# Substitutions in a nanobody against an AraC/XylS-type helix-turn-helix protein

The target is an HTH araC/xylS-type domain-containing protein from an Alteromonas species: MARPKRFNTAQDFELQLSRIIEGLIDYHSRLPELERKDIQVAQIAEKLGVSINTLRRWCQEFSGVSAREFLAIYRVEKAKLLLKSGFKSSDVAHQLAFTEHKTFSALFKRHAHKTPSNFANYLFSAETSFLLSTRNYKAIKCLE

The starting binder is a 112-residue nanobody: EVQLVESGGGLVQAGGSLRLSCVASGITLSRLGVAWYRQPPGNERDWVATIFLGFTYYADSVKGRFTVSRDNAKNTLYLQMNSLEPEDTATYYCWDSSSDIWGQGTLVTVSS

Predicted complex (target, then binder):
Amino acid sequence: MARPKRFNTAQDFELQLSRIIEGLIDYHSRLPELERKDIQVAQIAEKLGVSINTLRRWCQEFSGVSAREFLAIYRVEKAKLLLKSGFKSSDVAHQLAFTEHKTFSALFKRHAHKTPSNFANYLFSAETSFLLSTRNYKAIKCLE
Amino acid sequence: EVQLVESGGGLVQAGGSLRLSCVASGITLSRLGVAWYRQPPGNERDWVATIFLGFTYYADSVKGRFTVSRDNAKNTLYLQMNSLEPEDTATYYCWDSSSDIWGQGTLVTVSS
């Protein structure tokens, strides 16, 4: 008797993987700077309740890339959204749980074929300040 | 030809509703990141809402009033705007993260 598959589509798998990655980004980005560590593939497997070998197999089957590459793509695509919303590159790297800005910049350039600065949109300065924080927006834009 | 085309804008009274559509042609909308932005008259373009891999994100100014959604079969991004306020008056643009292209915009005018 065949077991039900845990994921029926690539989209189901990628959504679940993305939820786990988002949680890990949130956890690591909230850590004090000295305690911050790179997100490990083993943490993703643990949150899915599977071995690293099972995660590797699922990543190849459903996404066609390794878990490490999926994590990289996920963070770069989210960085694109943040940069187009006007967040500064250093704030984006921090929010996405990079331990070093140069690691973020190199990864971003490899995947997006542009530096974070070249990708950014300067036209969103007012709302961008608000997205950074309500306090920062009020401090910068209270002069209105 | 590769383009994003927004539609559904118009004149509406405060408290009213509108639904915007953004249809992509020549490309498939990114399954990773698609977003709505708006540019109020005489102001800079502001972020409104994003779909990122099934997660939705909203600017605080529209949270609870606007709903972003997509229909992949129609290659279309939607923005449902309820309880519209005069400060929602803007040209609304959709943006696709993979192609880094913008639509031409659709004007929403909210009268008091």
């Amino acid at each position: 008797m065949a077991r039900p598959k845990r994921f029926n589509t690539a989209q189901d798998f990628e959504l679940q993987l993305s939820r786990i990655i988002e949680g890990l980004i949130d956890y690591h980005s909230r850590l004090p700077e000295l305690e911050r560590k790179d997100i490990q593939v083993a943490q993703i497997a643990e949150k899915l309740g599977v071995s690293i070998n099972t995660l590797r197999r699922w990543c190849q089957e459903f996404s066609g890339v390794s878990a490490r590459e999926f994590l990289a793509i996920y963070r770069v695509e989210k960085a694109k959204l943040l940069l187009k919303s006007g967040f500064k590159s250093s704030d984006v790297a921090h929010q996405l749980a990079f331990t070093e800005h140069k690691t973020f910049s190199a990864l971003f350039k490899r995947h997006a074929h542009k530096t974070p600065s070249n990708f950014a949109n300067y036209l969103f300065s007012a709302e961008t300040s608000f997205l950074l924080s309500t306090r920062n927006y009020k401090a910068i834009k209270c002069l209105e | 030809e590769v383009q994003l085309v927004e539609s559904g804008g118009g004149l509406v009274q405060a408290g009213g509703s509108l639904r915007l559509s953004c249809v992509a042609s020549g490309i498939t909308l990114s399954r990773l990141g698609v977003a709505w932005y708006r540019q109020p008259p005489g102001n800079e373009r502001d972020w409104v809402a994003t779909i990122f891999l099934g997660f939705t994100y909203y600017a605080d100014s529209v949270k609870g009033r606007f709903t972003v959604s997509r229909d992949n079969a129609k290659n279309t991004l939607y923005l449902q705007m309820n309880s519209l306020e005069p400060e929602d008056t803007a040209t609304y643009y959709c943006w696709d993260s993979s192609s880094d292209i913008w639509g031409q915009g659709t004007l929403v005018t909210v009268s008091s």

The site is largely helical. Binder F52 and W95 lie against a target surface formed by Y74, E77, K78, K80, L81, K84 and F119, while the binder's framework reaches the target loop carrying L123 and F124. Salt bridges join binder R31 to target E14, and binder D100 to target K84 and K114.

Numbering runs sequentially along each chain and follows no antibody scheme. Every structure and binding outcome here is computed, and none comes from an experiment.

## Round 1: S98K

What happens to predicted affinity when S98K is introduced into the binder?

It falls. In CDR3, serine and lysine alike only graze target E77 and K80, so the contacts do not explain the loss. A positive charge near K80 may be unwelcome. The starting design remains the running best.

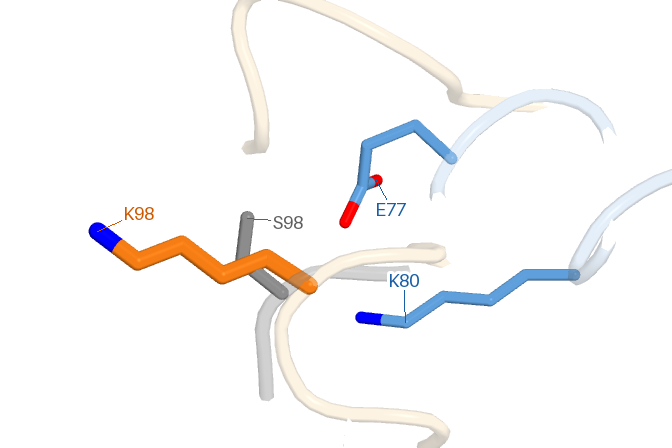
S98K beside target E77 and K80, with the old side chain gray, the new one orange and target residues blue. In every panel, a dashed line is a polar contact in that particular model; some don't hold up in repeat predictions, and the text doesn't count them.

## Round 2: Y57I/A59V/S97G

Briefly, what does Y57I/A59V/S97G do to modelled binding?

It impairs it severely. In the running best, CDR2's Y57 brushes target K78, binder A59 has no steady partner, and CDR3's S97 hydrogen-bonds to target E77. The variant cannot be placed reliably and is dropped. Losing the serine hydroxyl may matter, but the three effects cannot be separated.

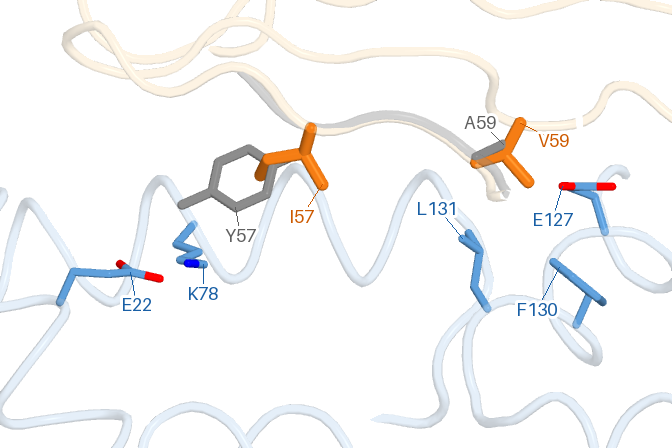
Y57I/A59V overlaid on the earlier pose, near target E22, K78 and F130.

## Round 3: L53G

True or false: relative to the running best, L53G is predicted to favor binding.

True. Leucine in this CDR2 position rests against target Y74, whereas glycine only skims target L15 and S18. The pose shifts, however: binder S30 gains a hydrogen bond to target E77, and binder L32 now meets target I73 and Y74. Removing the side chain plausibly lets CDR1 settle closer. L53G is carried forward.

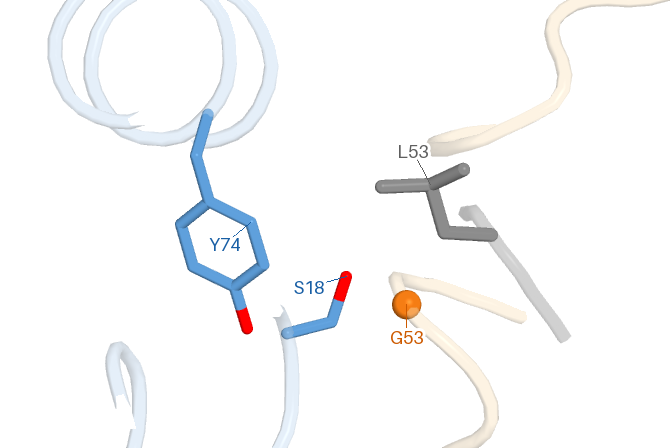
L53G with target S18 and Y74.

## Round 4: L32K

Is binding expected to be weaker or stronger with L32K?

Much weaker. CDR1's leucine lies against target I73, Y74 and E77, and lysine keeps only E77. The binder shifts, losing the salt bridge from its R31 to target E14 and hydrogen bonds from its S30 and S97 to target E77 and K80, respectively. Despite the nearby glutamate, this patch appears to prefer a nonpolar partner. Leucine stays.

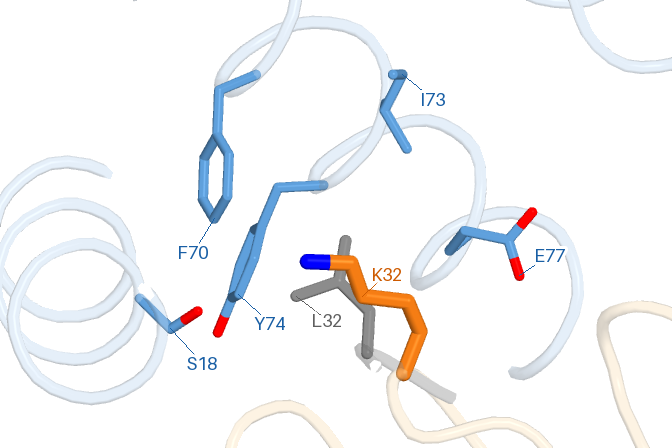
L32K among target F70, I73, Y74 and E77.

## Round 5: G54F/Y57W/D100N

How does computed affinity respond to G54F/Y57W/D100N?

It falls sharply. Beforehand, CDR2's G54 and Y57 lightly touch target L15 and K78, while CDR3's D100 pairs with target K84 and leans on F119. Afterward, no dependable pose emerges. Asparagine cannot keep the salt bridge, and the larger rings may crowd CDR2; either could contribute. The set is discarded.

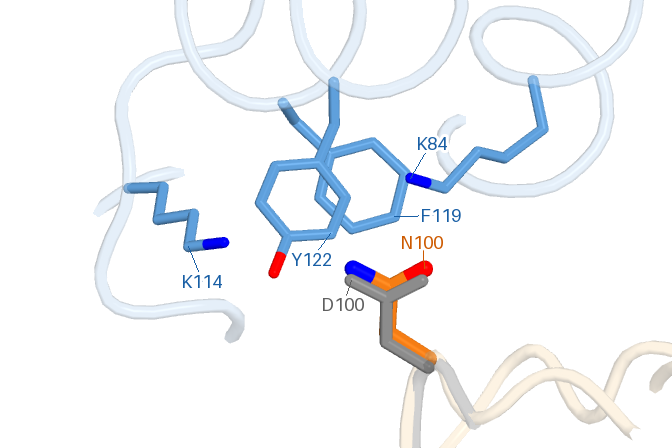
D100N overlaid on the earlier pose, near target K84, K114 and F119.

## Round 6: F52L/S98V

In short, how does F52L/S98V affect predicted binding?

It greatly impairs it. The F52 ring in CDR2 spans target Y74, E77, K78 and L81, whereas CDR3's S98 hardly reaches target E77 and K80. The variant has no trustworthy placement. Loss of the ring is the likelier cause, although valine may contribute. Neither is kept.

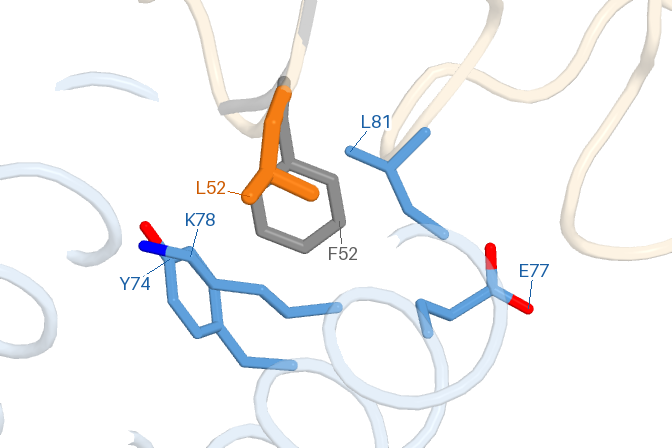
F52L overlaid on the earlier pose, with target Y74, E77, K78 and L81.

## Round 7: F52R/G54N/F55W

True or false: F52R/G54N/F55W would improve on the running best in modelled binding.

False; it would strongly disfavor it. All three lie in CDR2, where F52 covers the target patch around Y74 and L81, G54 grazes target L15, and F55 rests on target R19. The variant finds no convincing pose and is set aside. Charge may suit the F52 patch poorly, but that change is not isolated.

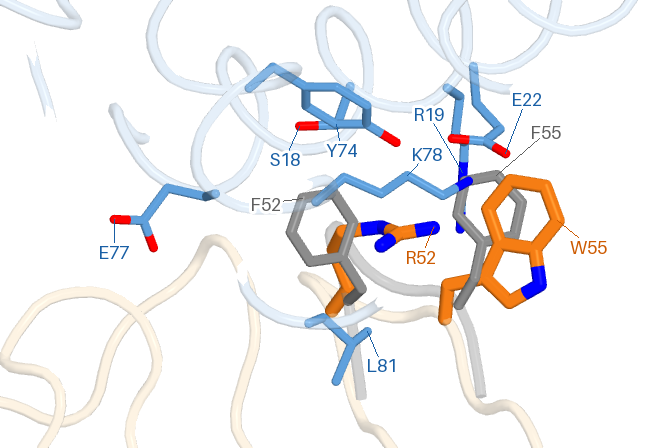
F52R/F55W overlaid on the earlier pose, near target R19, Y74 and L81.

## Round 8: R31E/G54K

Weaker or stronger, by prediction: the binder with R31E/G54K?

Far weaker. CDR1's R31 forms a salt bridge with target E14, so glutamate would probably turn attraction into repulsion. Lysine also adds bulk and charge where binder G54 sits near target L15. With no reliable pose, both explanations remain inferences. The running best is unchanged.

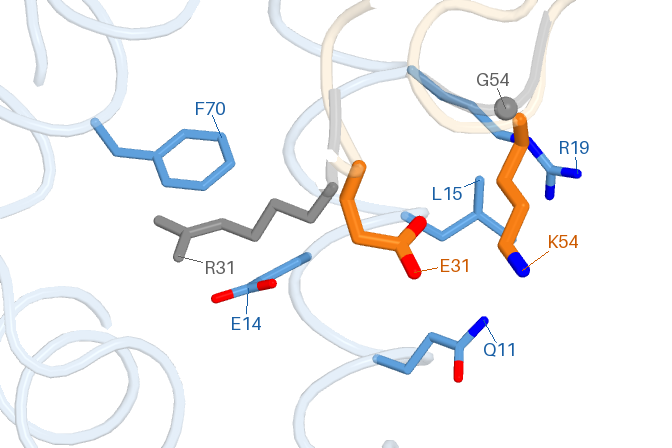
R31E/G54K overlaid on the earlier pose, near target E14, L15 and R19.

## Round 9: L32F/A35V/S98K

What becomes of predicted affinity with L32F/A35V/S98K?

It rises. In CDR1, F32 keeps leucine's contacts and adds target F70, while V35 meets target F124 where alanine only brushed target L81. Binder position 98 stays marginal. As the pose shifts, binder Y37 and W95 reach target L123, and binder W47 makes a backbone hydrogen bond with target S125, though binder S30 loses its bond to target E77.

Broader hydrophobic contact may explain the gain, but this round credits no single substitution. All three are carried forward.

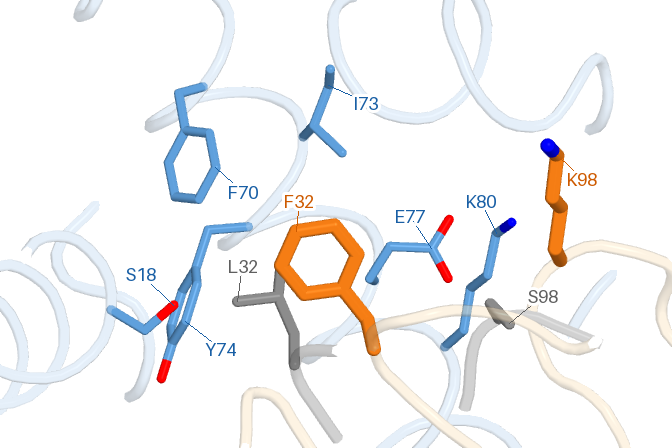
L32F/S98K with target F70, I73, Y74, E77 and K80.

## Round 10: W95Y/D100L

Briefly, what is the computed effect of W95Y/D100L on binding?

It impairs it heavily. In CDR3, W95 nestles among target K80, L81, K84, F119 and L123, and D100 bridges to target K84 and K114. The variant cannot be positioned with confidence. Tyrosine offers less surface and leucine no charge, so either could be responsible. Both are rejected.

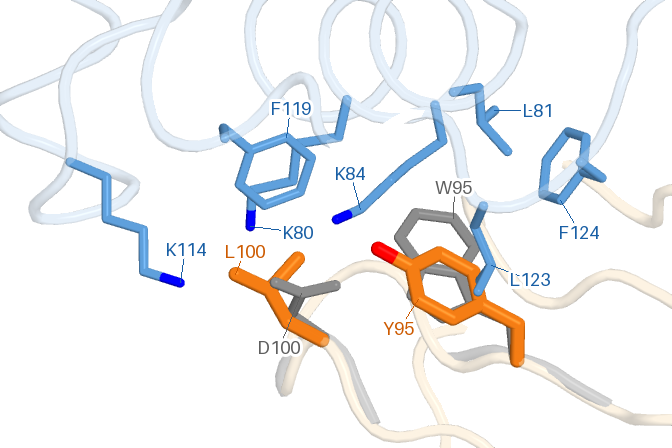
W95Y/D100L overlaid on the earlier pose, near target K84, K114, F119 and L123.

## Round 11: F32L

True or false: compared with the running best, F32L is expected to favor binding.

False; predicted binding is about the same. Leucine gives up target F70 but holds I73, Y74 and E77, and binder S30 regains its hydrogen bond to target E77, perhaps compensating.

The gain in round 9 therefore seems not to need phenylalanine. Since S98K alone hurt the starting design, A35V is the likeliest source, though it is not tested alone. The running best keeps F32.

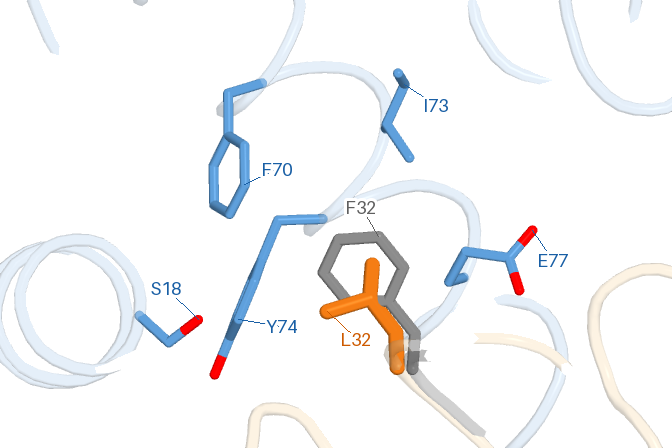
F32L with target F70, I73, Y74 and E77.

## Round 12: V35I/G54W/W95D

Is modelled binding weaker or stronger with V35I/G54W/W95D?

Much weaker. Binder V35 sits against target F124, G54 skims target L15, and W95 fills the space around target L81 and L123. No credible pose survives the changes. Replacing that large ring with a small, charged side chain probably costs packing, and added bulk at 35 or 54 may compound it. None is retained.

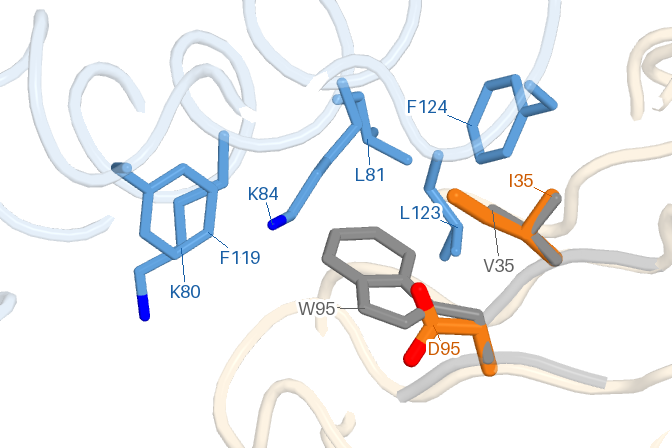
V35I/W95D overlaid on the earlier pose, near target L81, L123 and F124.

## Round 13: F52R/G54I/Y57P

What happens to computed affinity when the binder takes F52R/G54I/Y57P?

It drops steeply. These CDR2 substitutions remove the ring covering target Y74 and L81, enlarge the glycine near target L15, and replace a tyrosine that grazes target E22 and F130. Proline could also distort the backbone. The new pose is too uncertain to distinguish these causes, and the running best stands.

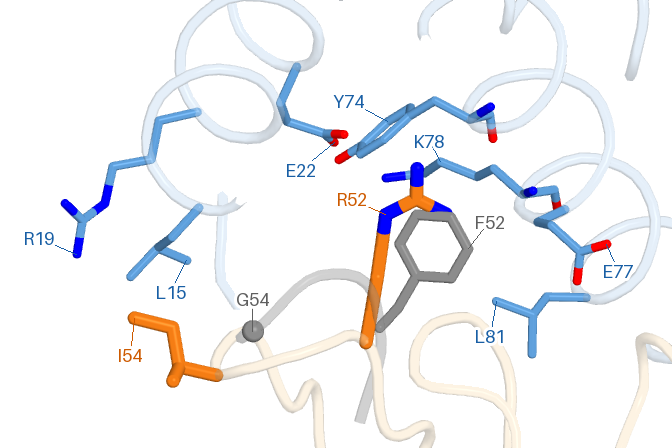
F52R/G54I overlaid on the earlier pose, near target L15, Y74 and L81.

## Round 14: F52I

What does F52I do to predicted binding?

It impairs it severely. Phenylalanine contacts target Y74, E77, K78 and L81, while the isoleucine variant has no reliable pose. This substitution isolates position 52 and suggests that hydrophobicity alone is insufficient. The patch seems to need a broad, flat ring, consistent with the leucine and arginine variants. F52 stays.

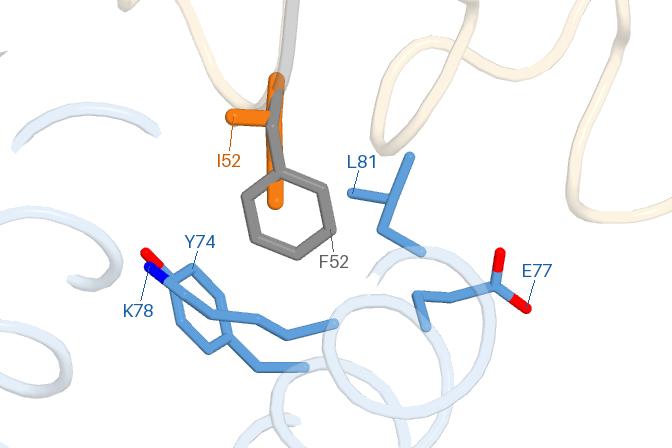
F52I overlaid on the earlier pose, with target Y74, E77, K78 and L81.

## Round 15: V34G/I101R

True or false: relative to the running best, V34G/I101R is predicted to favor binding.

True. Neither CDR1's position 34 nor CDR3's position 101 touches the target steadily, before or after. Elsewhere, binder S30 regains its hydrogen bond to target E77, and binder R31 and F55 gain packing against target E14 and E22. Binder W47, F55 and W95 lose their respective contacts with target S125, S18 and F119.

This exchange does not clearly explain the gain, which may come indirectly from altered loop shape. Both substitutions are kept.

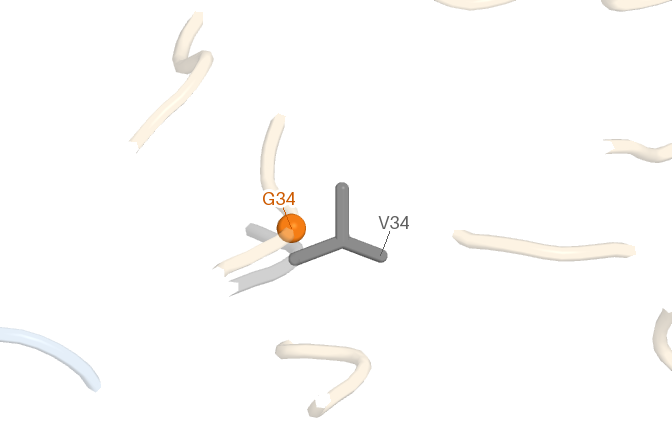
V34G, with no target residue close enough to be drawn.

## What this target wants from a binder

The best design overall carries L32F/V34G/A35V/L53G/S98K/I101R and is predicted to bind far better than the start: EVQLVESGGGLVQAGGSLRLSCVASGITLSRFGGVWYRQPPGNERDWVATIFGGFTYYADSVKGRFTVSRDNAKNTLYLQMNSLEPEDTATYYCWDSKSDRWGQGTLVTVSS

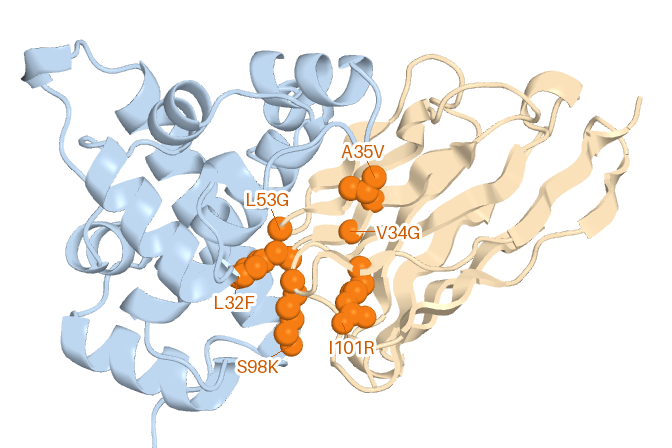
The final complex, with the target pale blue, the binder pale orange and side chains that differ from the start as orange spheres.

The predictions favor an aromatic core, with binder F52 against target Y74 and L81, and binder W95 among target K80, L81, K84, L123 and F124. The evidence is firmest for F52, since W95 changes only alongside other residues. Around this core, they favor leucine or phenylalanine at binder position 32, glycine at 53 and probably valine at 35. Framework Y37, R45, W47 and W102 cover the target's L123 and F124, while binder F55 and Y57 reach target Y137.

The favored designs also keep complementary polar partners: binder R31 for target E14, binder D100 for target K84, and binder S97, often joined by S30, for target E77.

The predictions argue against lysine at binder position 32 and against losing the ring at 52. Combinations that remove the salt bridges, shrink W95 or give G54 a side chain also fare poorly, although their individual costs remain unresolved.